The target is a probable nicotinate-nucleotide adenylyltransferase from Bacillota, a type of enzyme that helps make NAD.

Target sequence: MMNEKQIGILGGTFNPIHIGHLILAEWVLDALALDEVWFMPTGCPYLKDSAEVLPGRERLRMTELAVADHPLFRSSDLEVKREGHTYSYETLEQLKQLYPRNRFFFIVGADCLFSIENWKNPQRIFDACILAAAVRDEISLAEMEKKKYELEQKFKAEIMLVPFVSMSVSSTEIRRRIAGGFSVKYLVPDKVLNYINEKGFYREKNE

The site spans helices, strands and loops, mixing nonpolar side chains with charged ones. The binder is a helical miniprotein of 73 residues, and every substitution below is made in it.

Starting binder: REFTEEDRERKRKVFRQLYELLQARAAEIGFFPQRRILRALRDELGELDGDEADALYERVRRMSDDELAALIR

The two are predicted to dock like this:
């Protein structure tokens, strides 16, 4: 009798989470009339030089703080709790198993639409979700539609393109500004900024 | 009502089709209550089987803007 809950999954390193992530999630939530968006910090970064990447529990804590006031946003520790390297197909399949009555929309940016067929087990990704791909101003709608069609034919993918007003906010730039002593006010939620300052995250050592 | 996996797959396809149709209408009109209409259609889809869902899409596809707006009154 009950409708399937429609849940967006926004994955990322979130080092730190910022307003760009929150606005993307809000835009997709509205455009697709989703019930919730779950923010899912990655557990293990891919690069050996991960010294700049905070531990998973700290990134999760910042994510929790960022979404606490939104009634339809959730944080998820699913990848952070998992030992070792994580792949999106494993996460999506685990979600499908844990929540068989939910329908998952995997939220990705435009760049990911063009690279996702090269990720680990792309067929299994597409089998486990609807891909919600945000369109950027810098990539024409025609190019996005062409790639969508190719993936639909090759993988029988279910893809929805979501028009989005792109923002030039990145975790890398935020970390650079903090290290240089510049303000990141309005780039991260106040509760996240307070936590970063309290913990001294991303600051250069003064020696 | 119980729905088969085939029913659910057909409803999800119809949801995507409805989304694309409303998105195209909104681009032409400018002031179109796209989200409210999509939500209403999603809620209706929840009560339908696959055949009824296909019929809903065909009905909505033929609606005028005024008929679509009536869905949320």

All structures and binding effects here are computed estimates, untested by experiment. Each variant is built on, and compared with, the current lead, initially the starting binder.

Q: In the binder's second helix, L38 packs against target L32 and A33, while G46 grazes target M1 and N3. How would binding shift with L to Y at position 38 and G to L at position 46?

A: It would likely weaken. The variant has no reliable modelled pose. Tyrosine's hydroxyl may suit this nonpolar patch poorly, though either substitution could be responsible.

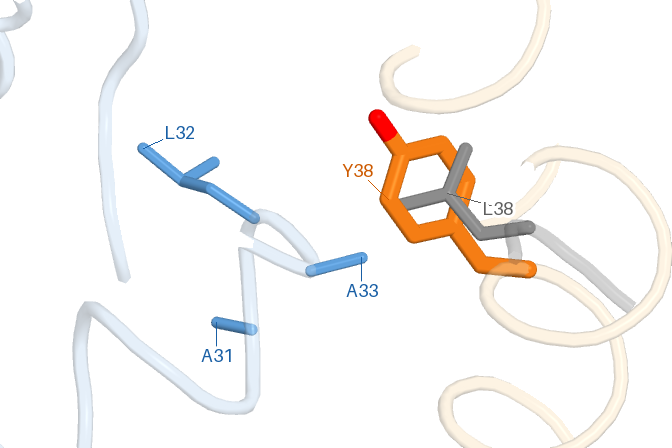
L to Y at position 38 near target L32 and A33, with the old side chain gray, the new one orange and the target blue. These views use one predicted model apiece and draw its polar contacts as dashes; only those that persist from model to model count as bonds in the text.

Q: Binder E47, also in the second helix, only brushes target M1. Does E to K at position 47, with L to K at position 38, strengthen binding?

A: No, predicted binding gets much weaker, and the placement is uncertain. A charge against target L32 and A33 is plausibly costly.

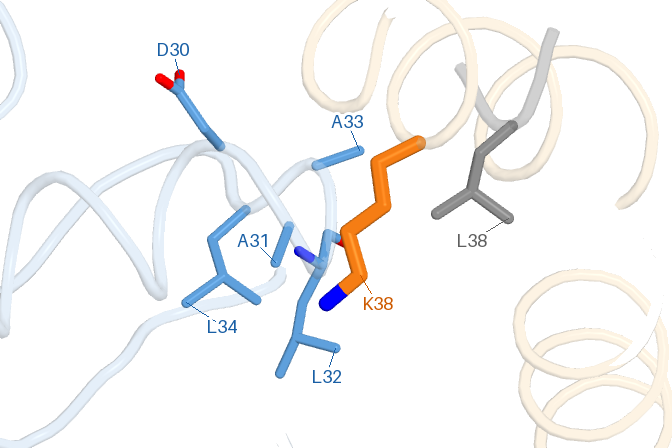
L to K at position 38, overlaid on the lead's pose, near target L32 and A33.

Q: The binder's terminal R1 scarcely meets target M1. Is a variant with R to F at position 1 and L to A at position 38 worth pursuing?

A: No, it is predicted to bind worse, with no dependable pose. Alanine may be too short to replace leucine's packing.

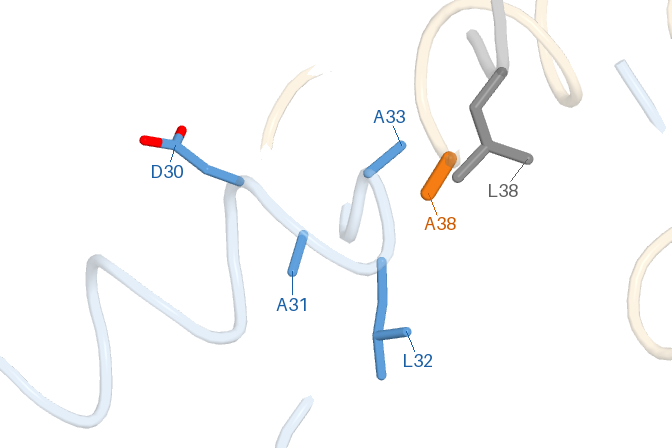
L to A at position 38 near target L32 and A33.

Q: In the binder's first helix, F15 rests on target F105 and M160. How would binding shift with F to V at position 15?

A: It would likely weaken sharply. No clear pose emerges, and valine probably cannot cover the nonpolar surface that the ring does.

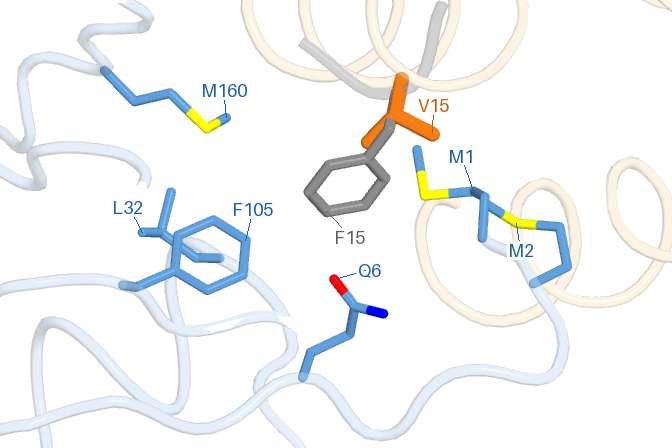
F to V at position 15 near target F105 and M160.

Q: In the first helix, binder R12 forms a salt bridge with target E4 and lies against the like-charged R103. In the second, R39 packs on target A33 and hydrogen-bonds to the L34 backbone. Does R to K at position 12, with R to I at position 39, strengthen binding?

A: No, predicted binding falls steeply and the pose is unresolved. Lysine keeps the charge, so arginine's shape or the hydrogen bond from position 39 may matter.

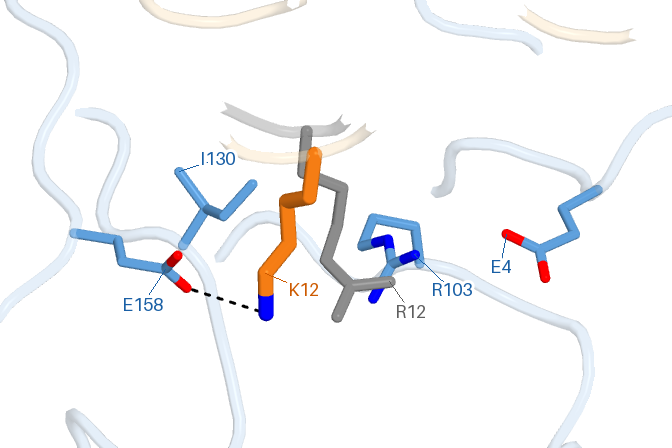
R to K at position 12 near target E4 and R103.

Q: Binder Y19, in the first helix, packs on target L32 and M160 and hydrogen-bonds to the L161 backbone. V60, in the third, makes no lasting target contact. Is Y to H at position 19, with V to A at position 60, worth pursuing?

A: No, it is expected to bind far worse, without a trustworthy pose. Histidine may fall short of the target backbone, or alanine may loosen the binder's fold.

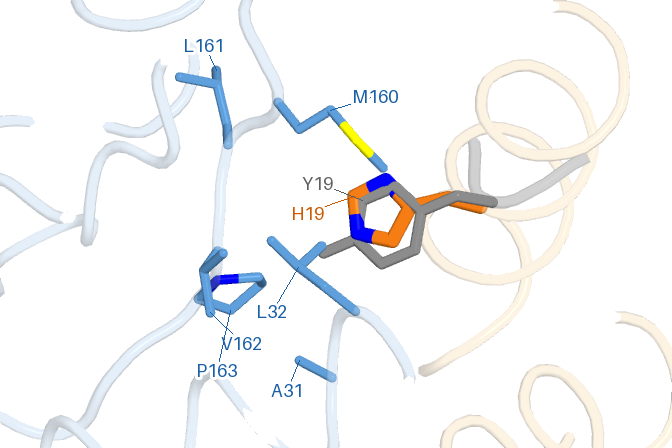
Y to H at position 19 near target L32, M160 and L161.

Q: Binder R42, in the second helix, packs on target Q6 and pairs with D35. How would binding shift with R to H at position 42 and F to V at position 15?

A: It would likely weaken greatly, and the pose is uncertain. Valine alone already does this, so histidine's effect cannot be read.

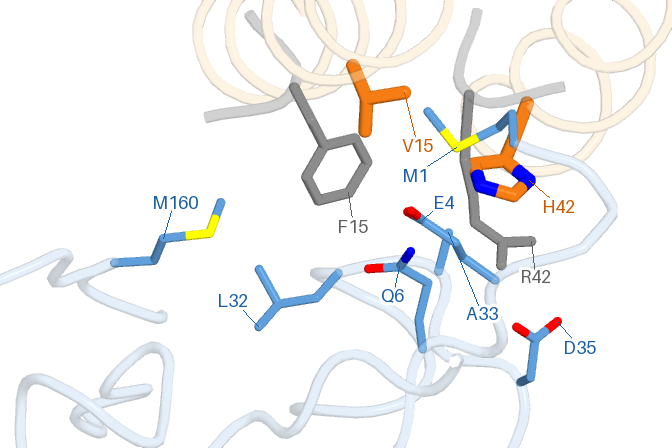
R to H at position 42 and F to V at position 15 near target Q6, D35 and M160.

Q: Does F to K at position 15, with R to L at position 39, strengthen binding?

A: No, predicted binding gets weaker, with no settled pose. Lysine would bring charge to target F105 and M160, while leucine's side chain cannot hydrogen-bond to target L34.

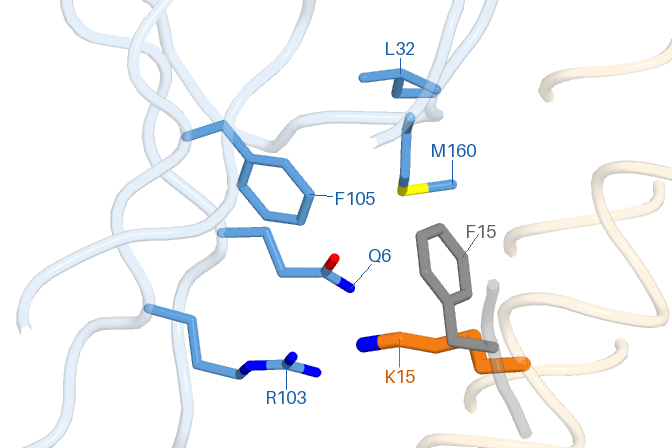
F to K at position 15 near target F105 and M160.

Q: Is a variant with R to V at position 12 and L to T at position 38 worth pursuing?

A: No, it is predicted to bind far worse and cannot be placed reliably. Both side chains shrink, probably sacrificing a salt bridge and nonpolar packing.

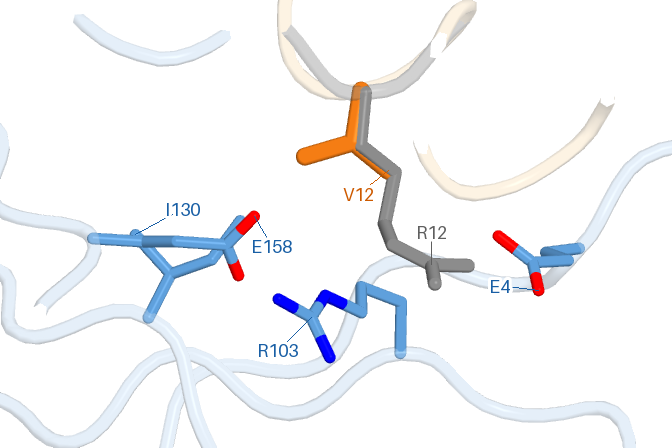
R to V at position 12, overlaid on the lead's pose, near target E4 and R103.

Q: In the first helix, binder R16 lies on target M160 and pairs with E158, while E20 pairs with target K148. How would binding shift with R to S at position 16 and E to A at position 20?

A: It would likely weaken sharply, leaving the pose in doubt. Neither short, neutral replacement can form a salt bridge, a plausible cause.

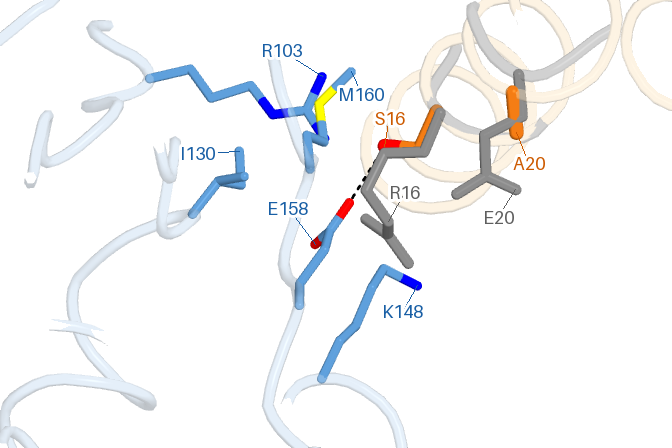
R to S at position 16 and E to A at position 20 near target K148, E158 and M160.

Q: Binder K11, in the first helix, has no consistent target contact. Does K to H at position 11 strengthen binding?

A: Yes, predicted binding strengthens, and this becomes the current lead. H11 only grazes target R103, but binder R12 leaves target E4 to pack on I130 and pair with E158. Binder L38 loses touch with target A33. The benefit may be indirect, through R12 or less positive charge near target R103.

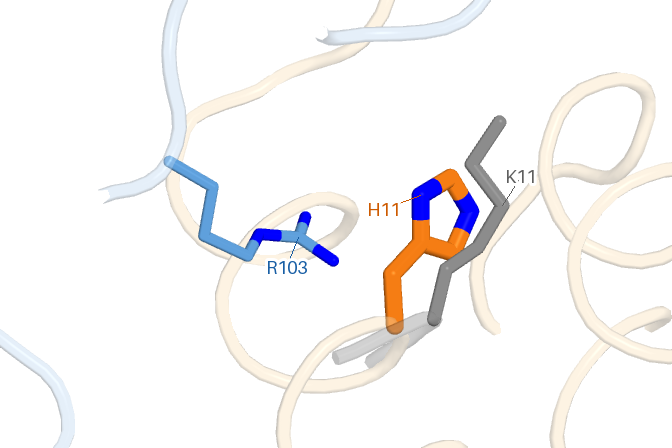
K to H at position 11 near target R103.

Q: In this lead, binder R8, in the first helix, pairs with target E4, and L38 packs on target L32. Is R to E at position 8, with L to F at position 38, worth pursuing?

A: Yes, it is predicted to bind better, and both substitutions carry forward. E8 forms a salt bridge with target R103 despite the nearby negative E4, and F38 covers target L32 and A33. Charge pairing and fuller packing may both contribute.

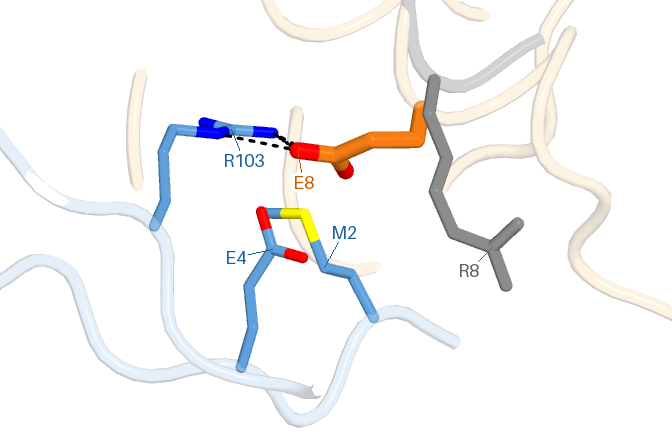
R to E at position 8 near target E4 and R103.

Q: With binder E8 now paired to target R103, how would binding shift with E to L at position 8?

A: It would likely weaken greatly. L8 merely brushes target E4, and binder R12 abandons target I130 and E158 for E4. The acid probably both holds target R103 and helps position binder R12.

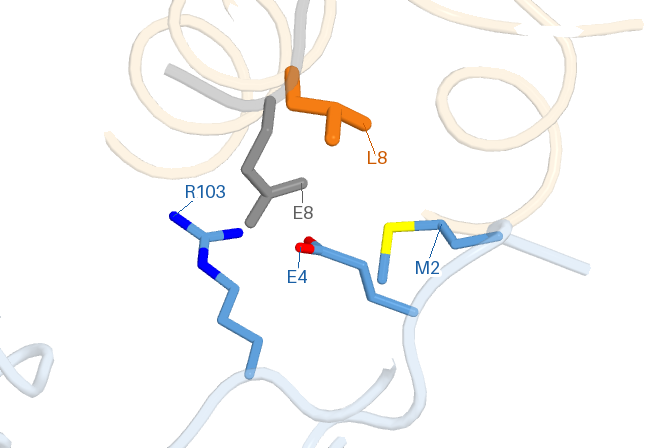
E to L at position 8 near target E4 and R103.

Q: Binder F3, in the opening loop, packs on target M2, while P33, in the second helix, has no stable target contact. Does F to W at position 3, with P to A at position 33, strengthen binding?

A: Yes, predicted binding strengthens, giving a new current lead. W3 still packs on target M2 and binder A33 makes no steady contact, so the contacts don't explain the gain. A broader ring or a steadier helix might.

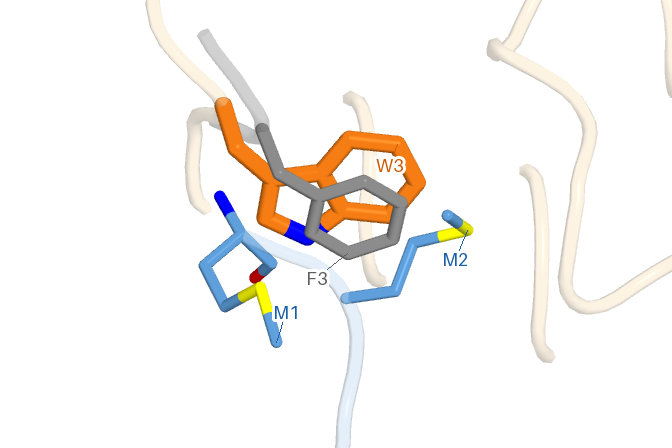
F to W at position 3 near target M1 and M2.

Q: Binder F15 now touches target Q6, F105 and M160. Is F to M at position 15 worth pursuing?

A: No, it is expected to bind far worse. M15 keeps target F105 and M160 but loses Q6. Despite new contacts elsewhere, the salt bridges from binder E8 and R42 disappear. The rigid ring may seat the whole interface.

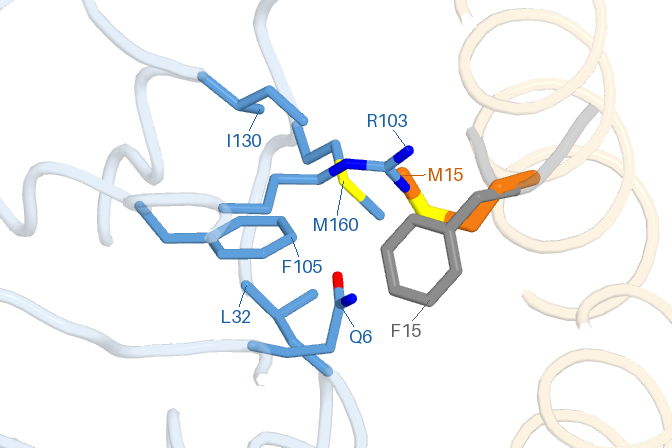
F to M at position 15 near target Q6, F105 and M160.

Q: Binder R16 still pairs with target E158, and E47 has no persistent contact. How would binding shift with R to Y at position 16 and E to D at position 47?

A: It would likely weaken sharply. Y16 packs on target M160 and hydrogen-bonds to K148 and E152, while D47 grazes target M2. These contacts apparently cannot replace the salt bridge, and binder R42 also loses its hydrogen bond to target A33.

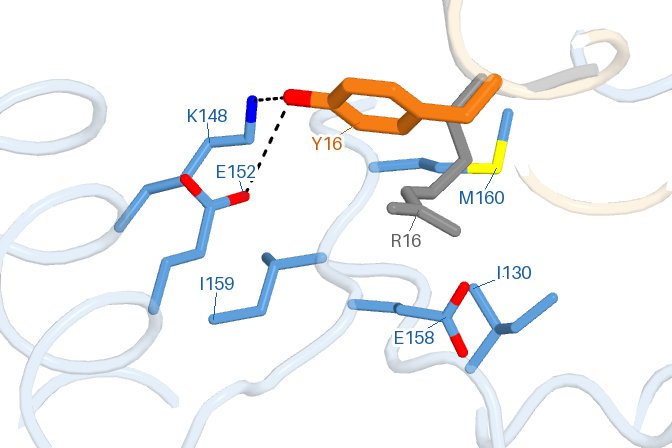
R to Y at position 16 near target K148, E152, E158 and M160.

Q: Binder H11 skims target M2 and R103, while R12 packs on target R103 and I130 and pairs with E158. Does H to V at position 11, with R to W at position 12, strengthen binding?

A: No, predicted binding gets weaker. V11 packs on target M2, and W12 on target M2, Q6, R103 and F105. The added packing seemingly fails to offset losing target I130 and E158.

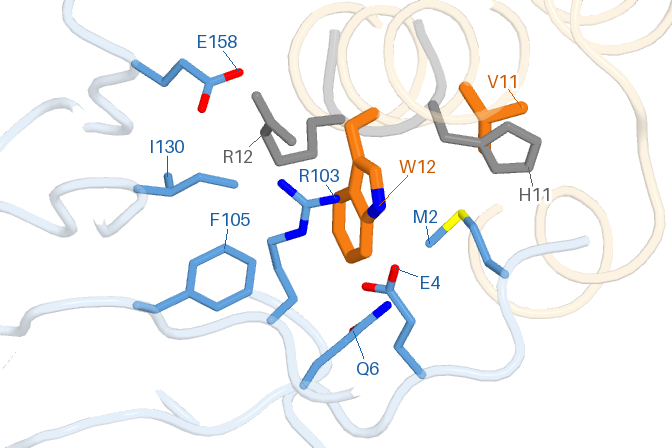
R to W at position 12 and H to V at position 11 near target M2, R103, F105 and E158.

Q: Binder Y19 still bonds to the target L161 backbone, and R42 to target A33 and D35. Is Y to W at position 19, with R to H at position 42, worth pursuing?

A: No, it is predicted to bind far worse, with no convincing pose. Tryptophan lacks the hydroxyl and histidine is shorter and mostly neutral, so either could break these bonds.

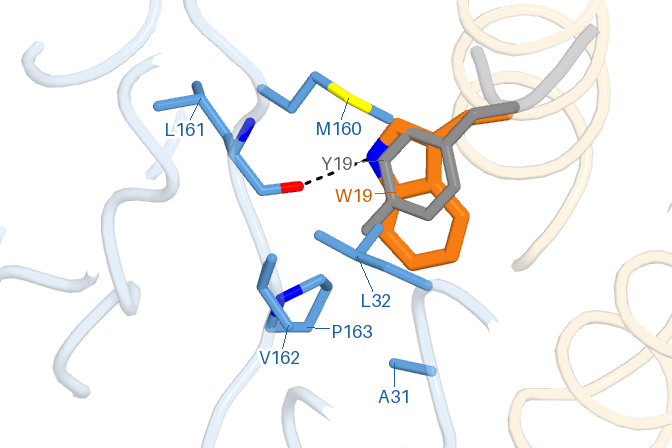
Y to W at position 19 near target L32, M160 and L161.

The best design carries W3, E8, H11, A33 and F38. It is predicted to bind far better than the start, with a confidently modelled interface.

Final binder: REWTEEDEERHRKVFRQLYELLQARAAEIGFFAQRRIFRALRDELGELDGDEADALYERVRRMSDDELAALIR

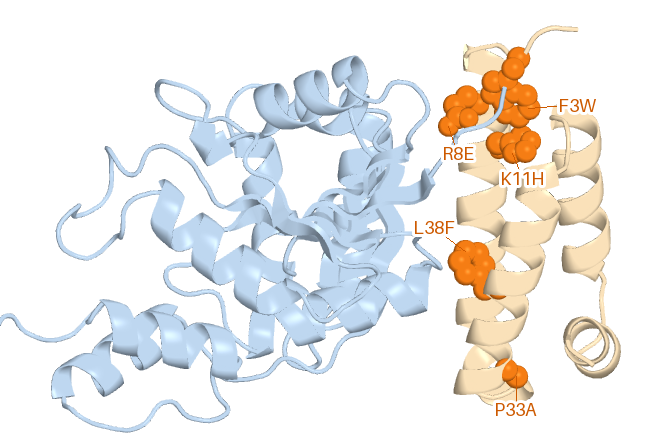
The final complex, with the target pale blue, the binder pale orange and the changed side chains as orange spheres.

The predictions favor an aromatic center: binder F15 on target F105 and M160, Y19 reaching the target L161 backbone, and F38 on target L32 and A33. Around it they favor matched charges: binder E8 with target R103, R12 and R16 with target E158, E20 with target K148, and R35 and R42 with target D30 and D35. At the edge, they favor histidine at binder position 11 and, less certainly, W3 against target M2.

They disfavor losing the ring at binder position 15 or the acid at 8. On the weaker evidence of paired substitutions, they also disfavor small or polar residues at 38, replacing Y19, and trading the interface arginines for other side chains, even ones that add packing.